Interviewer: The target is a cupin domain-containing protein from Paenibacillus: MNFKLMDLRNHLNELKEVEKNAYYEFLKVSSMSVGLYKLNKGELDKQKPHTEDEVYFIIEGEASFQNGDTITQISKGDVLFVEAHKDHRFFNITEDLTTLVFFSPAEHANK

The starting nanobody, numbered sequentially along its chain, is: QVQLVESGGGLVQAGGSLRLSCAASGRASLILQNGWFRQAPGKEREFVAAIILIDGSTYYADSVKGRFTISRDNAKNTVYLQMNSLKPEDTAVYYCAALKGVTLEPDIQSYYDYWGQGTQVTVSS

This is the structural model for those sequences.
């Protein structure tokens, strides 16, 4: 089974329009889930700590990223690991940010 | 944002056939997976069949394999359940379900985002 980024972008754009949701989970199994997360330039990242480990792959955009006590600058091609329960957020978003997000195990599996 | 309406239920003799339809309206383009579930009186809702729209993959509960066929008409945003060789134990309310993404564990009810109201199927001996 293969996903095409343009199709996933189109679905996320529709979800943001109708459900005001920045995150589109497009694949879920017990061992992992995968989605797209989009924040526009200047947008506030309201996400909360997750009970799962997660990886971001930055498809596009430029921002600062807080991971616990560490702040870094991130851009296209960067890979970010966030340990379960750790505070994290994107901020100072200077170019529209689109990320591929992997959770292991699937988001909300440990709830 | 997405509404699902089942139709095609009814009363049928054992050994007979029925075709259920589930029409999606609203933002139906969001749907990437459909499922059918059923609930007999006094029992838990159980998985029947699923179809993944990306590649046409289908999944069936063991109790219906070889008798039921799930299919989809993308142009009509409608999923079908062809039920052949019906048995009294197939008597249940049949529910259509839909998911905005994909799961390879299609029997997990809580993964589905949208549900229809159900259509009754009664198989007499």
């Amino acid at each position: 089974m293969n996903f095409k980024l343009m199709d996933l972008r189109n679905h996320l754009n529709e979800l943001k329009e109708v459900e005001k949701n920045a995150y589109y989970e497009f694949l879920k199994v017990s061992s992992m889930s995968v989605g797209l997360y989009k924040l526009n330039k200047g947008e506030l990242d309201k996400q909360k700590p997750h009970t799962e480990d997660e990886v971001y792959f930055i498809i596009e955009g430029e921002a600062s990223f807080q991971n616990g006590d560490t702040i870094t600058q991130i851009s296209k091609g960067d890979v970010l690991f966030v340990e379960a329960h750790k505070d994290h957020r994107f901020f100072n978003i200077t170019e529209d940010l689109t990320t591929l997000v992997f959770f292991s195990p699937a988001e909300h599996a440990n709830k | 944002q997405v509404q699902l309406v089942e139709s095609g239920g009814g009363l049928v003799q054992a050994g007979g056939s029925l075709r259920l339809s589930c029409a999606a309206s609203g933002r139906a383009s969001l749907i990437l997976q459909n499922g059918w579930f059923r609930q007999a009186p006094g029992k838990e809702r159980e998985f029947v069949a699923a179809i993944i729209l990306i590649d046409g993959s289908t999944y069936y509960a063991d109790s219906v394999k070889g008798r039921f066929t799930i299919s989809r008409d993308n142009a009509k945003n409608t999923v079908y359940l062809q039920m052949n060789s019906l048995k009294p134990e197939d008597t249940a309310v049949y529910y259509c379900a839909a998911l905005k993404g994909v799961t390879l564990e299609p029997d997990i009810q809580s993964y589905y985002d949208y549900w229809g109201q159900g259509t009754q199927v009664t198989v007499s001996s």

Designer: Every structure and outcome here is a model's prediction, plausible but unconfirmed by measurement.

Interviewer: Does substituting R to K at position 27, in the binder's CDR1, weaken its hold on the target?

Designer: No, the predicted hold is about the same. R27 lies against E14 and V18 on a target helix and forms a salt bridge with E14. Lysine keeps both contacts but loses the bridge, which suggests the bridge contributes little. The starting design remains the incumbent, our best so far.

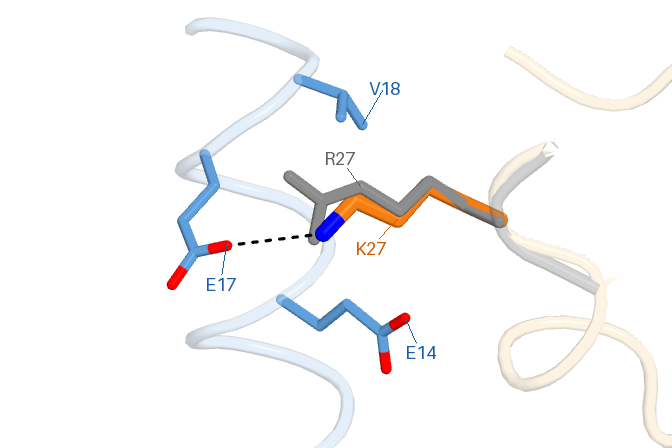
R to K at position 27 near target E14, E17 and V18, with the old side chain gray, the new one orange and target residues blue. Only one of the repeated predictions is pictured each time, with dashes for its possible hydrogen bonds; some don't hold up in repeat predictions, and the text doesn't count them.

Interviewer: Does the binder lose affinity with I to T at position 54 and K to P at position 100?

Designer: Yes, a large loss is predicted, with no reliable bound arrangement. In CDR2, I54 covers the target's M1 and F3. In CDR3, K100 forms a salt bridge with target E19 and a backbone hydrogen bond with Y24. Threonine offers less nonpolar surface, and proline lacks both the charge and a backbone NH. Either could be responsible, and both are dropped.

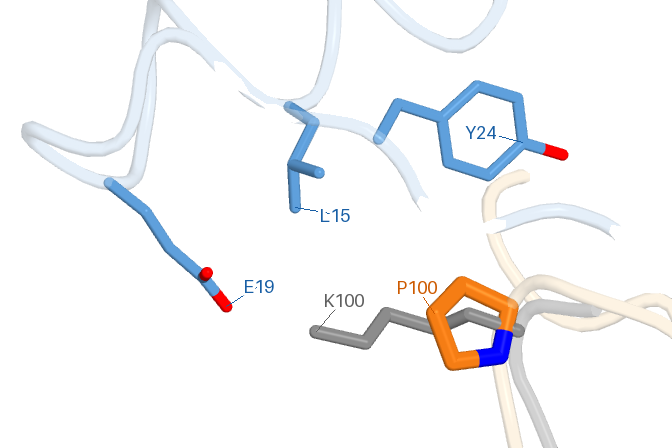
K to P at position 100, with target L15, E19 and Y24.

Interviewer: Does Y to H at position 114 retain, exceed or fall short of the incumbent's binding?

Designer: It roughly retains the predicted binding. Y114, in CDR3, hydrogen bonds to target E19, whereas the shorter histidine finds no consistent partner. The binder's S29 also loses its backbone bond to target H11. Neither bond seems essential, but with no gain the tyrosine stays.

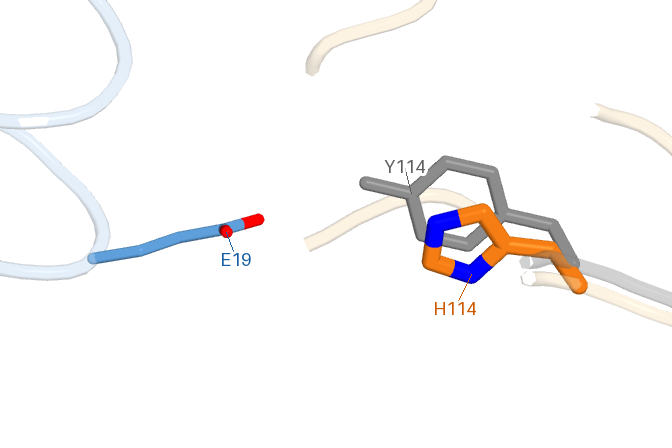
Y to H at position 114, with target E19.

Interviewer: How do T to I at position 103 and Y to I at position 114 alter recognition?

Designer: Predicted recognition worsens sharply, and the model cannot place the binder with confidence. T103, in CDR3, hydrogen bonds to the backbone of target K28. Isoleucine has no hydroxyl to make that bond or the one from Y114 to target E19. Since losing the latter is tolerated with histidine, I suspect position 103, though this step cannot separate them.

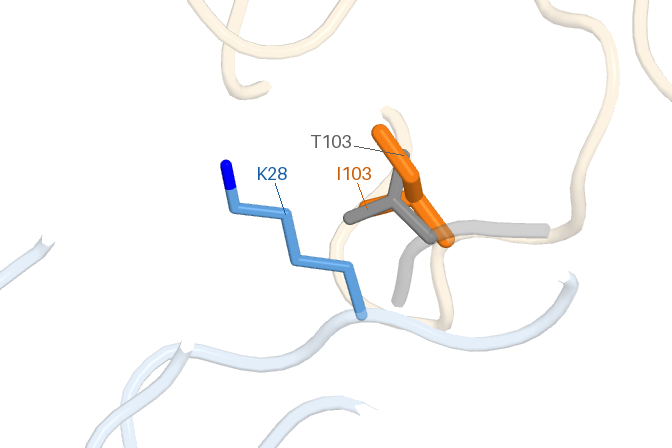
T to I at position 103, with target K28.

Interviewer: Do G to D at position 101 and Y to I at position 114 reduce the hold?

Designer: Yes, the predicted hold is greatly reduced, leaving no dependable pose. G101, in CDR3, skims the target strand at Y24, E25 and F26. Aspartate could crowd that strand or repel E25. But isoleucine at 114 again removes a hydrogen bond to target E19, so the blame is uncertain.

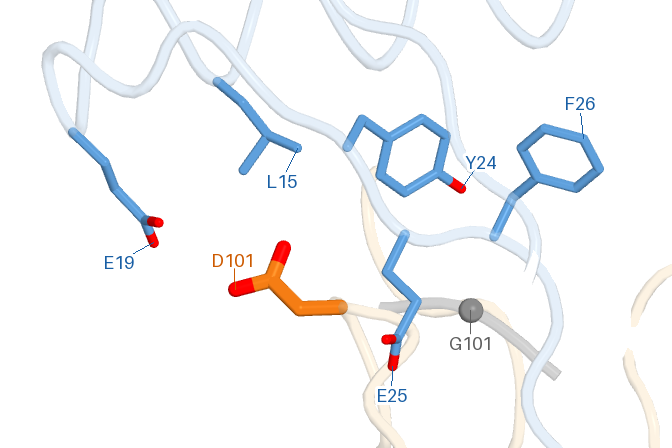
G to D at position 101, laid onto the earlier design's pose, with target L15, E19, Y24, E25 and F26.

Interviewer: Does the variant with L to V at position 104 lose affinity?

Designer: No, predicted affinity is essentially preserved. L104, in CDR3, rests against target V29, while the shorter valine only grazes M1, K28 and V29. The binder's Y111 gains a hydrogen bond to the backbone of target S30, perhaps compensating. The incumbent keeps its leucine.

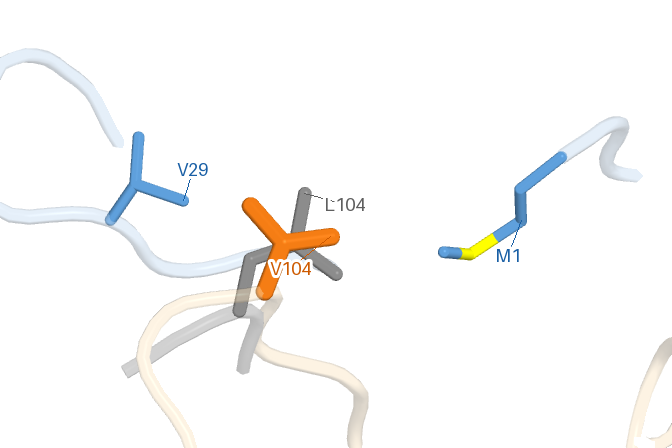
L to V at position 104, with target M1 and V29.

Interviewer: How does S to G at position 29, with T to I at position 103, compare with the incumbent?

Designer: It falls far short in predicted binding, without a trustworthy pose. S29, in CDR1, hydrogen bonds to target E14 and, through its backbone, to H11. Glycine removes the side chain and may loosen the loop. Isoleucine at 103 again gives up the hydroxyl facing the target's K28 backbone, a recurring suspect that is still not isolated.

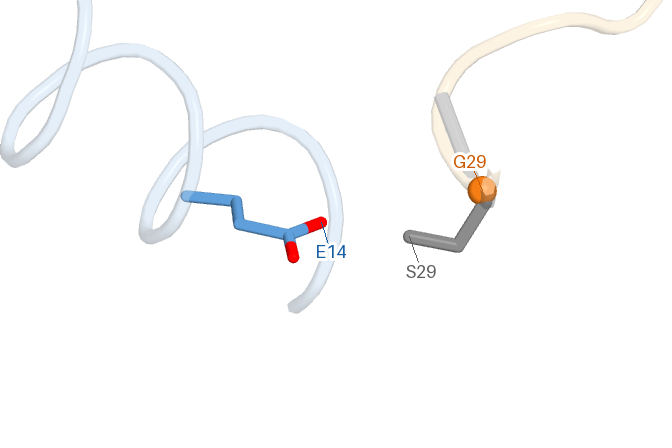
S to G at position 29, with target E14.

Interviewer: What do I to V at position 52 and Y to H at position 111 do to recognition?

Designer: Predicted recognition worsens. Valine in CDR2 still meets target M1, and histidine in CDR3 still lies against target K28, though both are smaller than the residues they replace. Over in CDR1, R27 loses its salt bridge to target E14, and S29 its backbone bond to H11. The binder may sit a little differently, but I cannot assign that to either substitution.

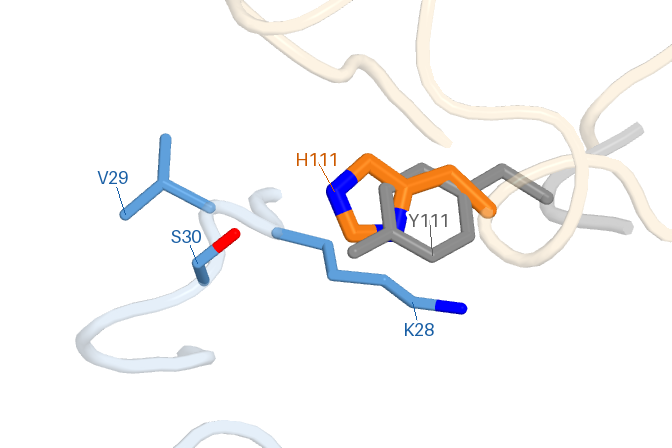
Y to H at position 111, with target K28, V29 and S30.

Interviewer: Is the hold reduced by V to W at position 102 and T to W at position 103?

Designer: Yes, drastically in the prediction, and no convincing complex forms. V102, in CDR3, nestles among target M1, F3 and L27, while its backbone pairs with F26 and K28 like an added strand. T103 reinforces that pairing. Two bulky tryptophans probably cannot fit while the backbones stay close enough to bond.

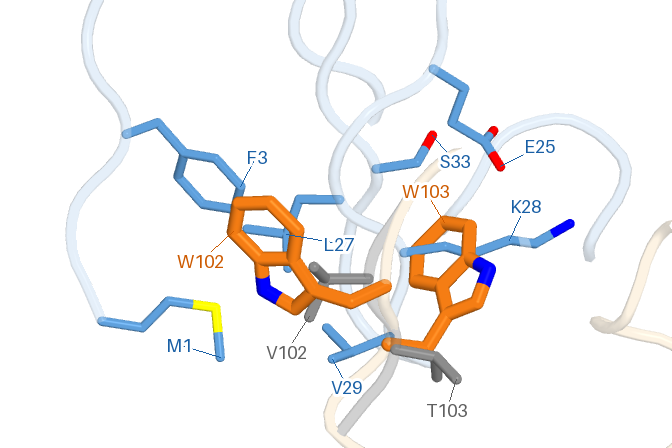
V to W at position 102 and T to W at position 103, laid onto the earlier design's pose, with target M1, F3, L27 and K28.

Interviewer: Is affinity lost with I to Q at position 54 and V to S at position 102?

Designer: Yes, predicted affinity drops steeply, and the binder's placement becomes uncertain. I54 and V102 both cover the target's M1 and F3. Polar replacements would shield that greasy patch poorly, and serine favors a strand shape less than valine does. Their separate costs are unknown.

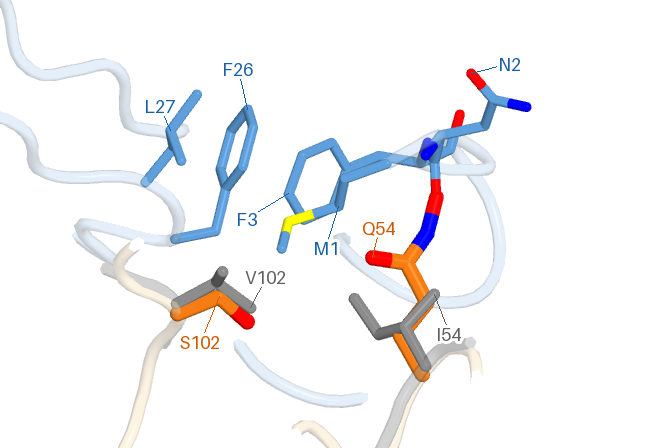
V to S at position 102 and I to Q at position 54, with target M1, N2, F3, F26 and L27.

Interviewer: Does D to Y at position 55 match, exceed or fall short of the incumbent?

Designer: It falls short in predicted binding, with no pose I can trust. D55, in CDR2, only brushes target M1, so lost contacts hardly explain this. Aspartate often stabilizes turns, and it may help position the neighboring I54.

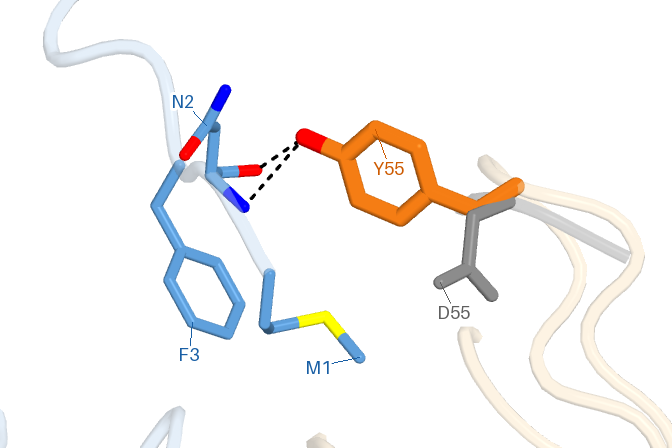
D to Y at position 55, with target M1, N2 and F3.

Interviewer: How does S to T at position 29 alter recognition?

Designer: Predicted recognition is practically unchanged. Threonine keeps a hydroxyl, yet makes only glancing contact with target H11 and E14, where serine forms hydrogen bonds. Those bonds appear dispensable. The starting design is still the incumbent.

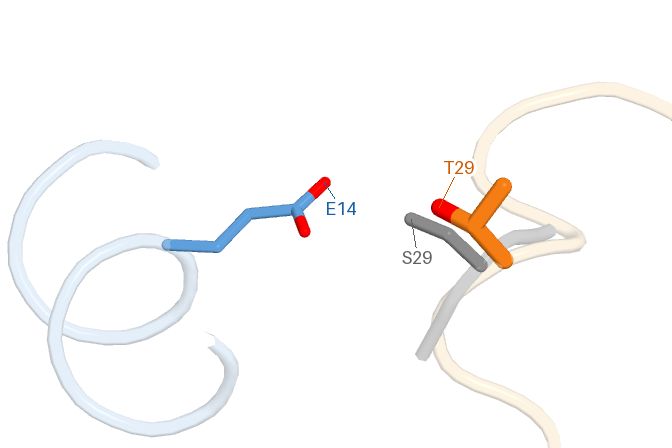
S to T at position 29, with target E14.

Interviewer: Does Y to F at position 111 weaken the hold?

Designer: No, the predicted hold becomes firmer. Tyrosine lies against target K28, while phenylalanine reaches both K28 and V29, and the binder's L104 gives up its contact with V29. Without the hydroxyl, the ring may settle more comfortably against valine and the hydrocarbon stretch of lysine. This variant becomes the incumbent.

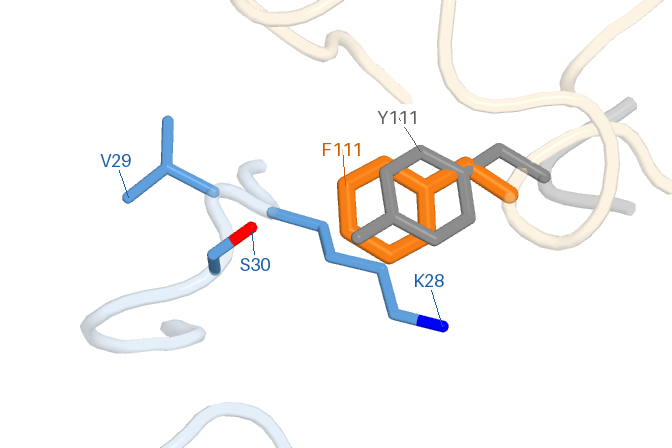
Y to F at position 111, with target K28, V29 and S30.

Interviewer: Does affinity fall with D to E at position 55 and E to G at position 105?

Designer: Yes, predicted affinity falls heavily, and no bound pose is dependable. In this incumbent, D55 rests against target M1. E105, in CDR3, lies along target V29 and S30, hydrogen bonding to both the side chain and backbone of S30. Glycine removes that anchor, which looks costly, although the longer glutamate at 55 could also contribute.

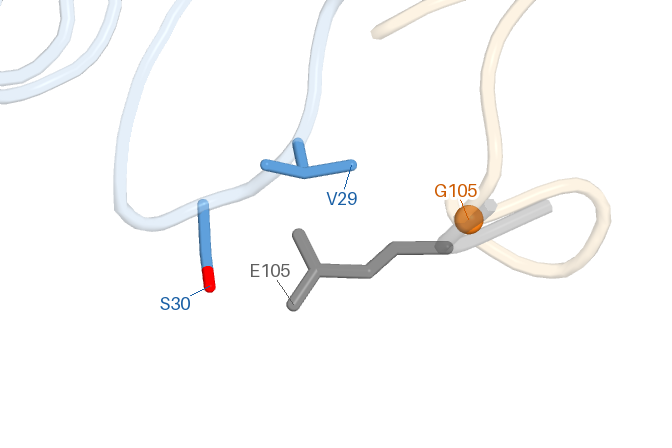
E to G at position 105, with target V29 and S30.

Interviewer: Does F to L at position 111 retain, exceed or fall short of the incumbent's binding?

Designer: It falls far short in the prediction, and the model finds no secure placement. Leucine is nonpolar too, but lacks the flat ring that spans target K28 and V29. Shape seems to matter here as well as greasiness, so F111 stays.

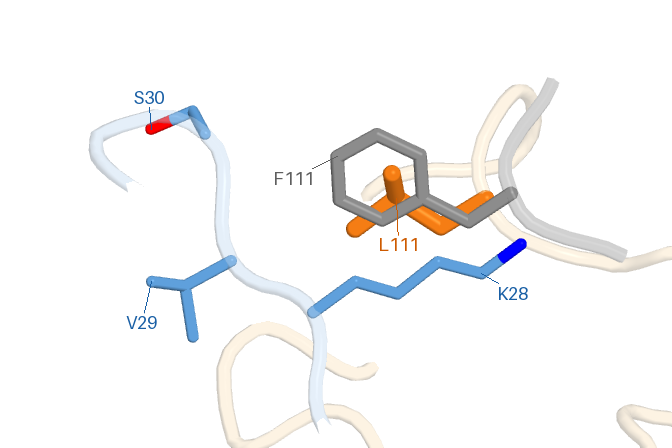
F to L at position 111, with target K28, V29 and S30.

Interviewer: How do R to T at position 27 and S to H at position 29 change recognition?

Designer: Predicted recognition improves. R27's salt bridge to target E14 and contact with V18 give way to T27 touching and hydrogen bonding to E19. H29 keeps serine's hydrogen bond to target E14 and also lies against that residue. The binder's Q1 gains a backbone bond to target E19, and its L30 gains contact with H11. CDR1 seems to fit the helix more closely, though neither substitution can take sole credit. Both join F111 in the new incumbent.

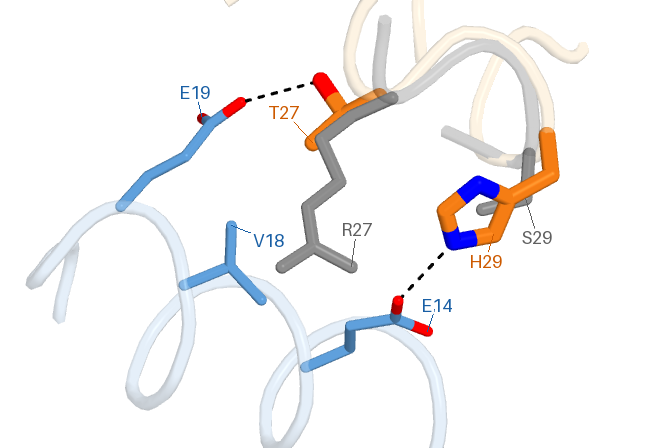
R to T at position 27 and S to H at position 29, with target E14, V18 and E19.

Interviewer: Does D to P at position 55 reduce the hold?

Designer: Yes, the predicted hold is reduced. Both residues just skim target M1, but with proline the binder's I54 loses its contacts with M1 and F3. Proline probably reshapes the loop, which fits a supporting role for aspartate. D55 stays.

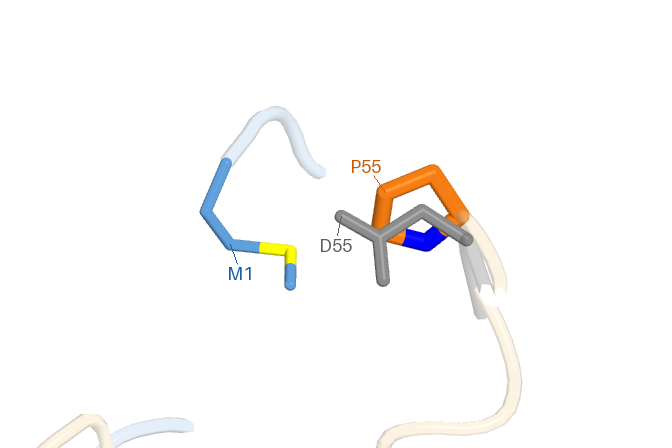
D to P at position 55, with target M1.

Interviewer: Which design comes out best overall?

Designer: The one carrying T27, H29 and F111. Its predicted binding is far better than the start's, with moderate confidence in the interface. Its sequence is: QVQLVESGGGLVQAGGSLRLSCAASGTAHLILQNGWFRQAPGKEREFVAAIILIDGSTYYADSVKGRFTISRDNAKNTVYLQMNSLKPEDTAVYYCAALKGVTLEPDIQSFYDYWGQGTQVTVSS

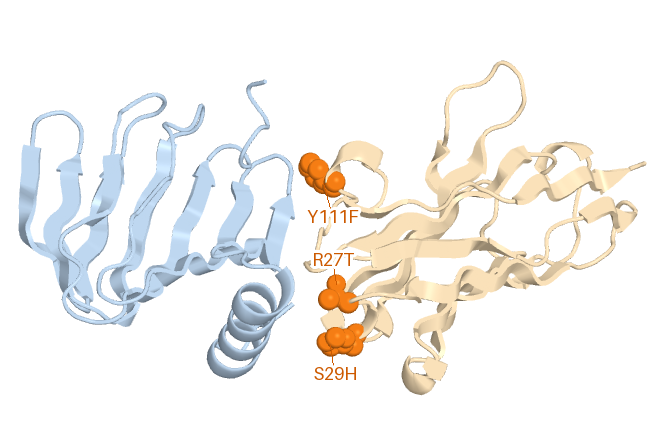
The final complex, with the target pale blue, the binder pale orange and side chains that differ from the start as orange spheres.

Interviewer: What does this target want from a binder?

Designer: The predictions favor a CDR3 that pairs with the target strand at F26 and K28, using a compact nonpolar V102 and a hydrogen-bonding T103. On either side, K100 offers a positive charge to target E19, and E105 offers polar bonds to S30. At 111, the clearest single lesson, they favor phenylalanine over tyrosine, and strongly over leucine, against target K28 and V29.

They also favor nonpolar I52 and I54 at the target's M1 and F3 patch, with aspartate kept at 55. Along the helix, they favor T27 and H29 together, bonding to target E19 and E14, while L30 covers H11, E14 and L15. Positions 104 and 114 tolerate the modest changes tried alone.

They disfavor tyrosine or proline at 55. With less certainty, because these substitutions come in pairs, they argue against crowding 101 to 103, making 54 or 102 polar, and stripping the polar groups from 100, 103 or 105.